Changing a minibinder against a Nocardia CGNR zinc finger protein

A lone tryptophan stood out in the binding site of this Nocardia zinc finger CGNR domain-containing protein, among helices, strands and loops rich in leucine and valine. The binder was a 65-residue miniprotein. All structures and binding effects here were computed, not measured.

Target sequence: MAEPTIADHGFMRTPADNDQAEAVWPANRRYAVDSAPGALGFVHDLLNTRSAGRPRQPDLLEHLESAQAWLDEAIAAWAATSGIAAQRIDLDEQSRAALRGFRDNLHAHISHSHNKSGGSNSQTLAVPGATVELSVRPDGEIAVEPSGSGWRYVAAVALSTALAGQSDGSWSRLKTCRNPRCQGAFYDRSRNNSGVWHDLYACGMPSNTRAHRARRRDDTTIE

Starting binder: MSELERIREEFEKPIEKSDPKKAKMLEKLLEYIEKNLKDFPFGPVEISEDPDGNIKVKFILLNLQ

A model of the two together, with the target as the first chain:
């Protein structure tokens, strides 16, 4: 279950979340990543429901029971970190599958954004009709809130959160691991936004070793 | 951005005469959209007001590019 690759990449045994609230991001826990700050943790956690990592974790959205359990916890964490009251969402098999497809499209979009110098505007993500509402708060800040119902509300939560992250610059730091055997989502805290592995020791070195072994495995494996 | 042009002509300009404070709120929301959704086509825009008189803009995101 939990990986030794959790090892703090320093002394940050964070309480699993950002410094605003101690939200618990259930999918992220499986990969021992430092969650993206604030409400962006929801998008980070959604991406990490995907089957990824070493050892390979199950896809939390593949079955209705686990998808519902994940959604209940993750949406509560989003509400706590954003300060926005969340709707209750009850999934069925059709909406579970749709949410899973949306997650996979989002993961692919983020992955392709990392492969291009010059920006993220060359990638396309099909949006499922997610409704967003903007307003001006008394302090002059723009509030960005999801609207709608059902699984499309969940997509709106993710997209409104991503939009806010674009506005404050945090969105570009949410990435997927370059290691093809991992592809887990991570939040890049490096000074120059140059990280490509979610964990250098877990993914950098083994990725190179695995590619070498894969070539050897074809016909005449020495090992 | 023809939808934003429509909103400015049909909603903001008329409001500017009767309630310039609300017109200023609406313009702030439209500028946010222009800055942050430049590459995102979006669907029909609804304008509403909460009980405290604050303007809200609701729309559908169509593509994330």
């Amino acid at each position: 279950m939990a990986e030794p690759t959790i090892a703090d990449h320093g002394f940050m045994r964070t309480p699993a979340d950002n410094d605003q609230a101690e939200a618990v991001w259930p999918a992220n826990r499986r990969y021992a990543v430092d969650s993206a700050p604030g409400a962006l943790g929801f998008v980070h956690d959604l991406l990490n429901t995907r089957s990824a990592g070493r050892p390979r974790q199950p896809d939390l959205l593949e079955h209705l029971e686990s998808a519902q359990a994940w959604l209940d916890e993750a949406i509560a964490a989003w509400a706590a970190t954003s300060g926005i009251a969340a709707q209750r969402i009850d999934l069925d098999e059709q909406s579970r599958a749709a949410l899973r497809g949306f997650r996979d499209n989002l993961h692919a979009h983020i992955s392709h954004s990392h492969n291009k110098s010059g920006g993220s505007n060359s990638q396309t993500l099909a949006v499922p009709g997610a409704t967003v509402e903007l307003s001006v708060r008394p302090d002059g800040e723009i509030a960005v809130e999801p609207s709608g119902s059902g699984w499309r509300y969940v997509a709106a939560v993710a997209l409104s959160t991503a939009l806010a992250g674009q506005s404050d610059g945090s969105w570009s730091r949410l990435k997927t691991c370059r290691n093809p055997r991992c592809q887990g989502a991570f939040y890049d805290r490096s000074r120059n936004n140059s990280g490509v592995w979610h964990d250098l020791y877990a993914c950098g070195m083994p990725s190179n070793t695995r590619a070498h072994r894969a070539r050897r495995r074809d016909d005449t494996t020495i090992e | 951005m023809s939808e934003l042009e429509r909103i400015r002509e049909e909603f903001e300009k008329p409001i500017e005469k009767s309630d310039p404070k609300k017109a200023k709120m609406l313009e702030k929301l439209l500028e946010y959209i222009e800055k942050n959704l430049k590459d995102f086509p979006f669907g029909p825009v609804e304008i509403s007001e909460d009980p405290d008189g604050n303007i809200k803009v609701k729309f559908i995101l169509l593509n994330l590019q």

In the starting model, the binder's second strand paired with target V132 and L134, its second helix covered L134, V136 and I142, and its tail ran along the target loop around L125. This design was the first baseline. Below, changed residues belong to the binder and the residues they touch to the target.

The first mutant was D39N, at a loop position with no steady target contact. With this change, predicted affinity stayed put. N39 made no steady contact either, which probably left its charge unimportant.

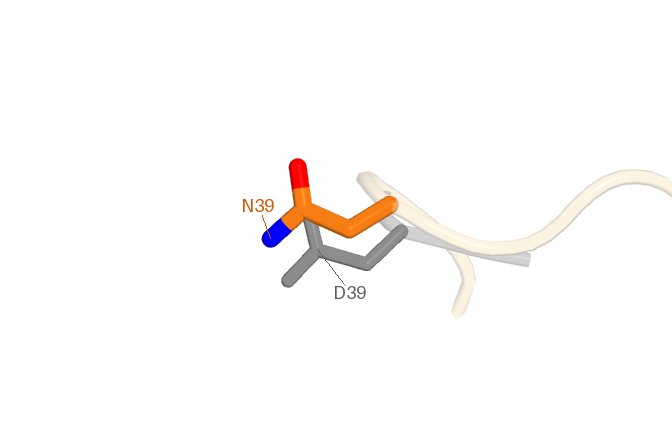
D39N, with the old binder overlaid on the new pose and no target residue close enough to draw; close-ups show old side chains in gray, new ones in orange and target residues in blue. Here and below, any dashes link polar atoms that lie close in one sampled model; the discussion ignores those that don't recur across predictions.

In Y32K/I33A/L62N/N63K, helix residue Y32 had lain against L134, I142, V144, L163 and S167, and I33 against L134. In the tail, L62 had a backbone hydrogen bond to V127, and N63 grazed L125 through V127. I called it a heavy loser for predicted binding. No reliable pose emerged. Replacing a ring with a charge on a greasy patch was a plausible cause, though not an isolated one.

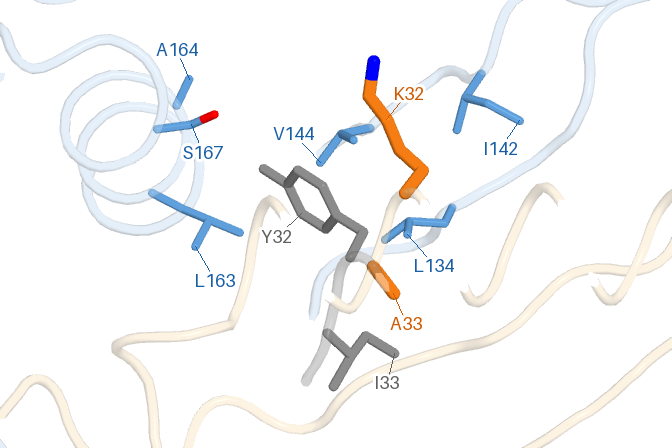
Y32K and I33A near target L134, I142, V144 and L163.

I33K/N36Y/K58H/Q65Y replaced helix residues touching L134 (I33) and S167 (N36), a strand residue on T131 (K58), and the loosely engaged terminus. This binder was a weaker predicted hit than the baseline. K33 still reached L134, H58 hydrogen-bonded to E133, and Y65 met T124 and Q166, but Y36 had no steady partner. Binder K28 and L29 left I142, so a displaced helix may have outweighed the gains.

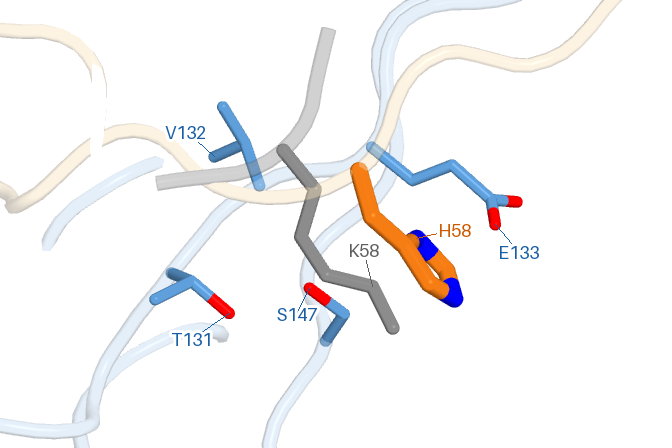
K58H beside target T131, V132, E133 and S147.

F59M changed a strand residue that packed against V132 and L134 and paired with the V132 backbone. Modelled affinity stood about level with the baseline, which was kept. M59 preserved those contacts, although binder Y32 lost L163. A long, flexible hydrophobic side chain apparently could stand in for the ring.

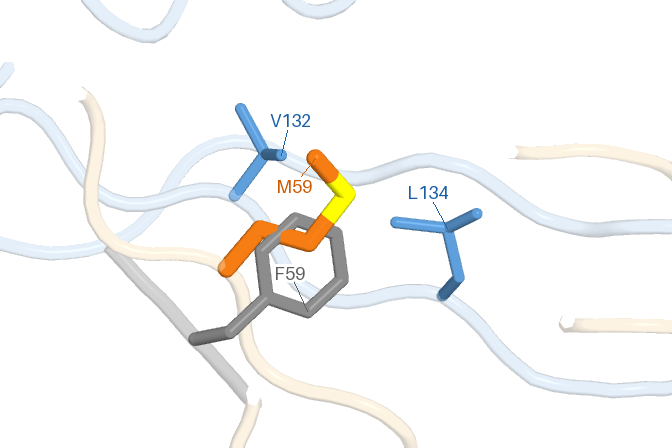
F59M beside target V132 and L134.

Y32E/L37P/K56S/F59Y altered the two aromatics on L134, the L37 loop contact with L163, and the K56 salt bridge to E133. The predicted outcome was a large loss of affinity. The binder could not be placed with confidence. Burying an acid and removing a salt bridge could each have hurt, but their shares were unknown.

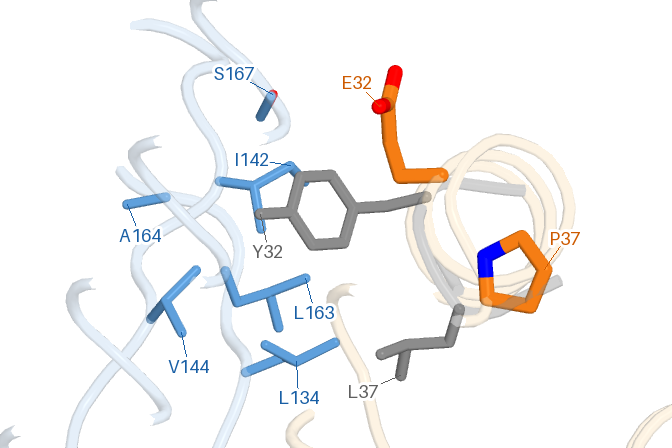
Y32E and L37P, overlaid on the earlier pose, near target L134, I142, V144 and L163.

In K28Y/L29R/I33P/N54P, K28 had touched V136 and I142 and hydrogen-bonded to the G140 backbone. L29 had covered L134 through V136 and I142, I33 had touched L134, and N54 had no steady partner. Computed binding was greatly diminished, and no trustworthy pose remained. Proline tends to break helices, and arginine probably suited the nonpolar surface poorly.

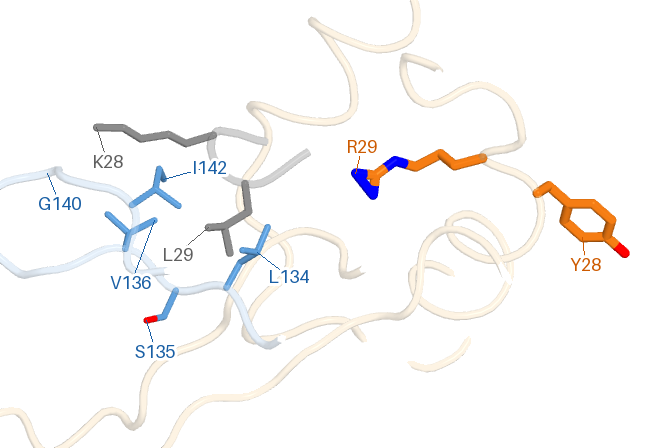
L29R and K28Y, overlaid on the earlier pose, near target L134, V136, G140 and I142.

Y32Q/K58D/N63I/L64K replaced the helix tyrosine, K58 on T131, the lightly engaged N63, and L64, which packed on H109 and L125 and paired with the L125 backbone. With these changes, affinity was expected to fall sharply. The pose was too uncertain to read. Two hydrophobic contacts had turned polar, and D58 may also have repelled target E133.

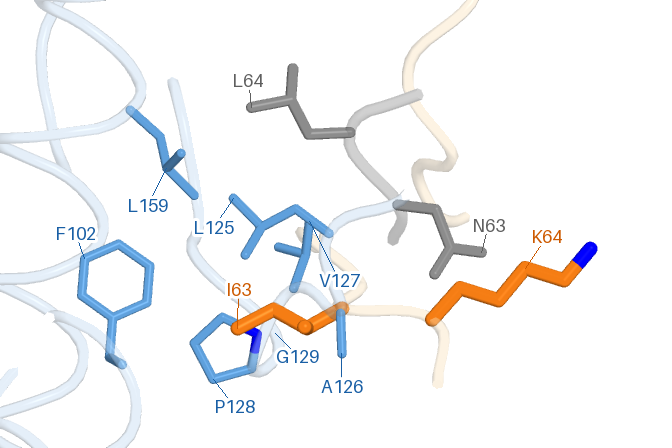
N63I and L64K, overlaid on the earlier pose, near target F102, L125, V127 and L159.

N54E/K56E/L61I/L64F changed the unengaged N54, the K56 salt bridge, L64 on H109 and L125, and L61, which touched V132 and L159 and bonded to the A130 backbone. I rated it a major loser for predicted binding. E54 and E56 only skimmed the target, I61 kept just V132, and F64 lay along T124 through A126 without its backbone bond. Binder K58 took over the bridge to E133, but placing acids near that glutamate was a likely liability.

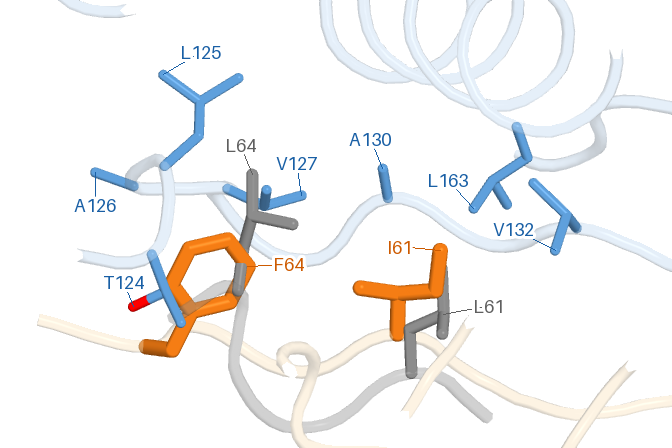
L64F and L61I near target L125, V127, A130 and V132, with the old binder overlaid on the new pose.

V57H changed a strand residue whose contact was a backbone hydrogen bond to L134. This mutant came out a weaker predicted hit than the baseline. The bond survived, but binder K28 lost G140 and I142, while M25 reached R137 and P138. Valine favors strands, and the larger, polar histidine may have disturbed the seating of the neighboring helix.

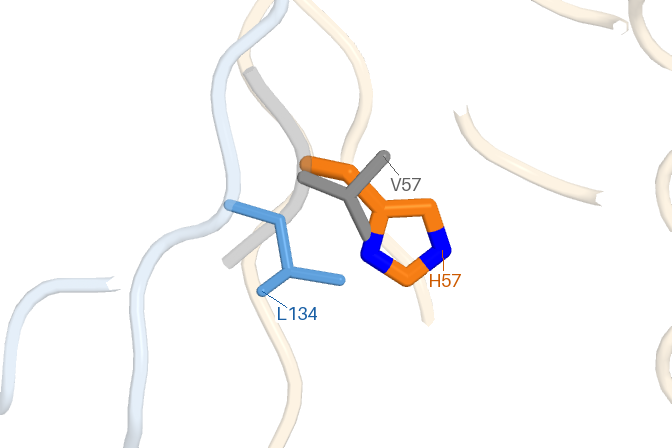
V57H beside target L134.

L29M/Y32W/N36L/F59V changed three residues around L134, plus N36 on S167. Predicted affinity stood below the baseline. L36 kept S167, but M29 lost I142, W32 lost L163 and S167, and V59 retained only its backbone bond. Binder L62 also lost its bond to V127. Shape seemed to matter as well as hydrophobicity.

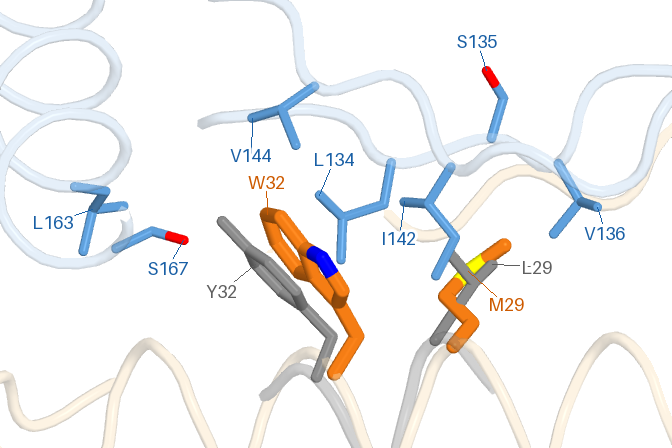
Y32W and L29M near target L134, V136, I142 and L163.

K56R/I60T/L61I/Q65N changed the lysine bridging to E133, I60 on G129, L61 on A130, V132 and L159, and the terminal glutamine. The prediction was a gain of affinity, and this became the baseline. R56 bridged both E133 and E145 and touched S135. T60 added a hydrogen bond to T131, I61 kept A130 and L159, and N65 packed on T124. The added polar pairings offered a reasonable explanation, but no change was tested alone.

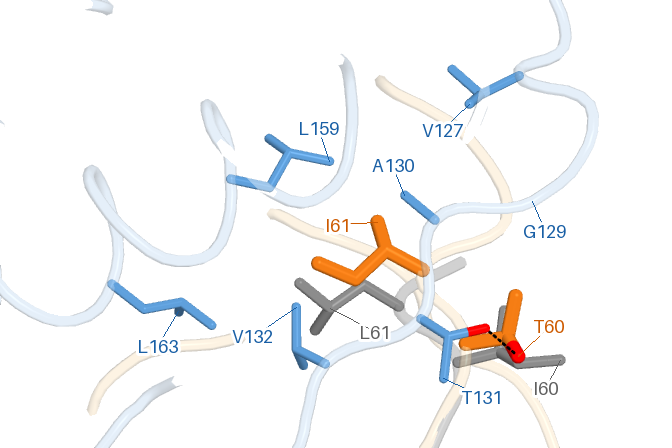
L61I and I60T near target G129, A130, T131, V132 and L159.

In M25R/I33V/N54D/T60S, M25 had packed on V136 and I33 on L134, N54 had grazed V136, and T60 had contacted G129 and T131. Modelled binding was severely diminished. R25 added a hydrogen bond to the V136 backbone and D54 stayed marginal, while V33 and S60 hardly reached the target. Shortening those two side chains may have loosened both helix and loop.

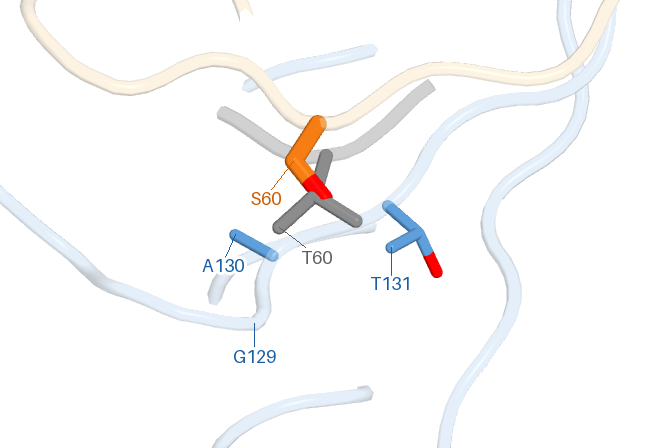
T60S beside target G129, A130 and T131.

L64F was then tried alone, at a leucine that in this baseline only brushed L106, T124 and L159. With this change, affinity was predicted to decrease. F64 packed against H109, L125, L159, A162 and the tryptophan, W171, yet binder T60 lost its bond to T131, K28 left I142 and L29 left S135. Accommodating the rigid ring may have shifted the rest of the binder.

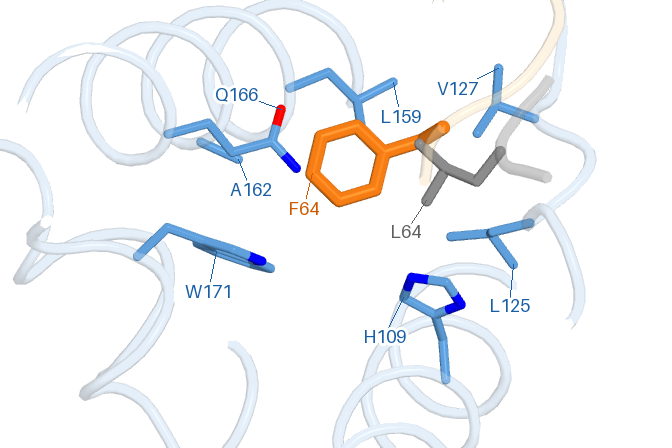
L64F among target H109, L125, L159, A162 and W171, with the old binder overlaid on the new pose.

N36V/L37V/F40M/L64M changed N36, which skimmed L163, Q166 and S167, along with L37 on L163, F40 on Q166 and the tail leucine. I called it neutral for predicted binding, and it was not carried forward. V36 and V37 packed on L163, and M64 paired with L125 and reached L159, A162 and W171. However, M40 made only slight contact and binder I61 lost L159, so gains and losses possibly cancelled.

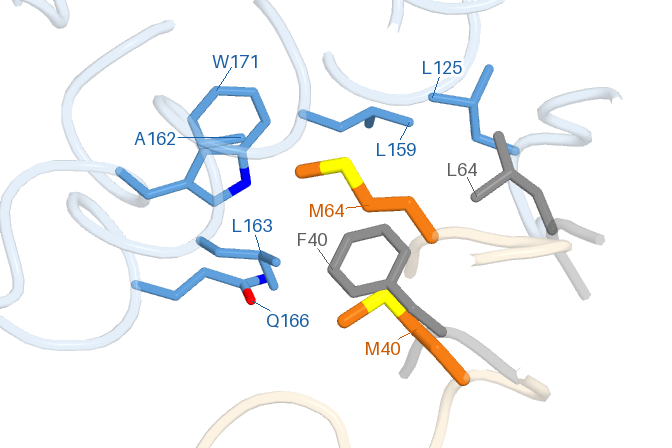
L64M and F40M near target L125, L159, L163, Q166 and W171, with the old binder overlaid on the new pose.

N63T changed a tail residue in glancing contact with T124 through V127. The mutant was a weaker computed hit than the baseline. T63 made the same light contacts, so these did not explain the result. Farther off, binder K28 and T60 lost their hydrogen bonds to G140 and T131.

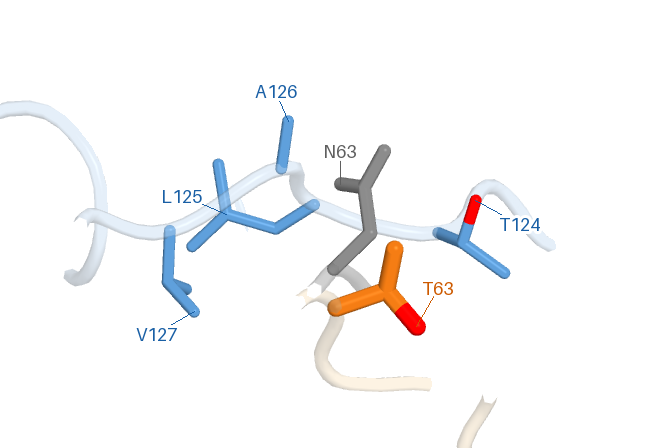
N63T beside target T124 through V127, with the old binder overlaid on the new pose.

L29I changed the helix leucine covering L134, S135, V136 and I142. Predicted affinity stood above the baseline, and the change was kept. I29 held L134 through V136 but gave up I142, as did binder K28, while distant L64 settled against L159 and A162. Branching nearer the backbone may have let the binder seat differently, though the local contacts showed no obvious gain.

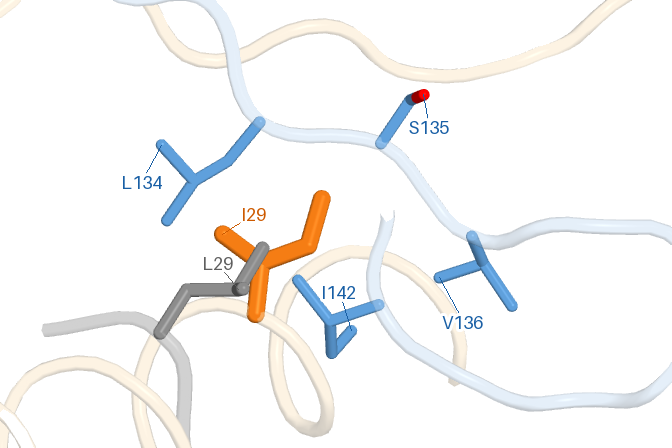
L29I near target L134, S135, V136 and I142.

F59L replaced the strand phenylalanine on V132 and L134. The predicted outcome was a loss of affinity. L59 kept these contacts and binder I61 regained its bond to A130, but L64 lost H109 and A162. Since methionine had been tolerated in the starting design, leucine's shorter reach or branched shape seemed a likelier cause than the missing ring.

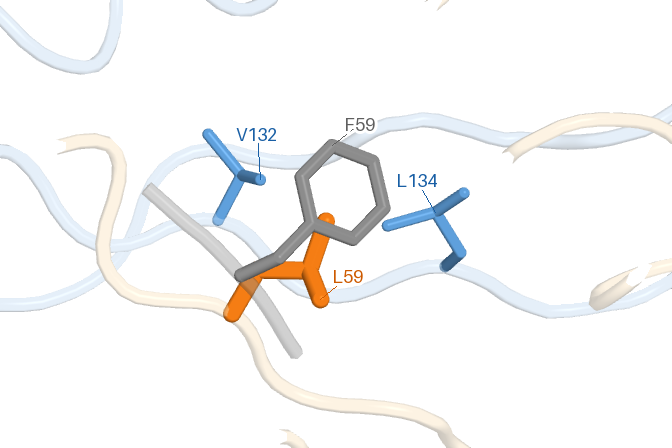
F59L beside target V132 and L134.

The best design carried L29I/K56R/I60T/L61I/Q65N. It was predicted to bind far better than the start, with a confidently modelled interface.

Final binder: MSELERIREEFEKPIEKSDPKKAKMLEKILEYIEKNLKDFPFGPVEISEDPDGNIRVKFTILNLN

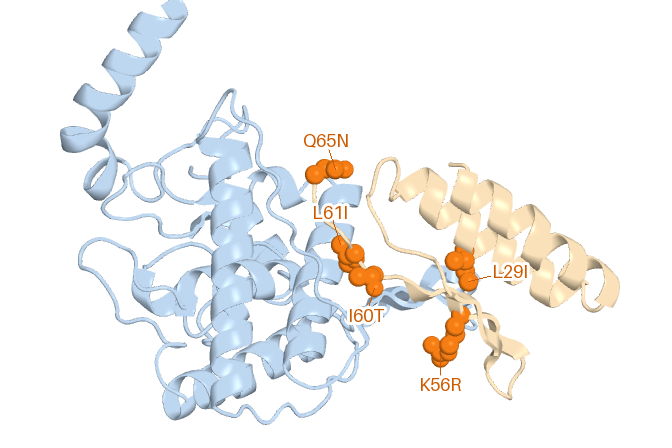
The final complex, with the target pale blue, the binder pale orange and side chains that differ from the start as orange spheres.

For this target, the predictions favored backbone pairing of binder V57 and F59 with target L134 and V132, surrounded by hydrophobic cover from I29, Y32, I33 and F59. Isoleucine beat leucine at 29, and phenylalanine or methionine suited 59. They also favored a positive side chain at 56 facing target E133, with arginine there and threonine at 60 supported only as part of a group. In the tail, they favored an aliphatic residue at 61 against target L159, asparagine at 63, and leucine at 64 reaching target H109, L125 and W171.

The single changes to avoid were histidine at 57, leucine at 59, threonine at 63 and phenylalanine at 64. Polar replacements for Y32, proline in the helix and acids facing target E133 appeared only in combined mutants, all with much poorer predicted binding. Extra contacts at one position did not ensure a better prediction when the binder lost its hold elsewhere.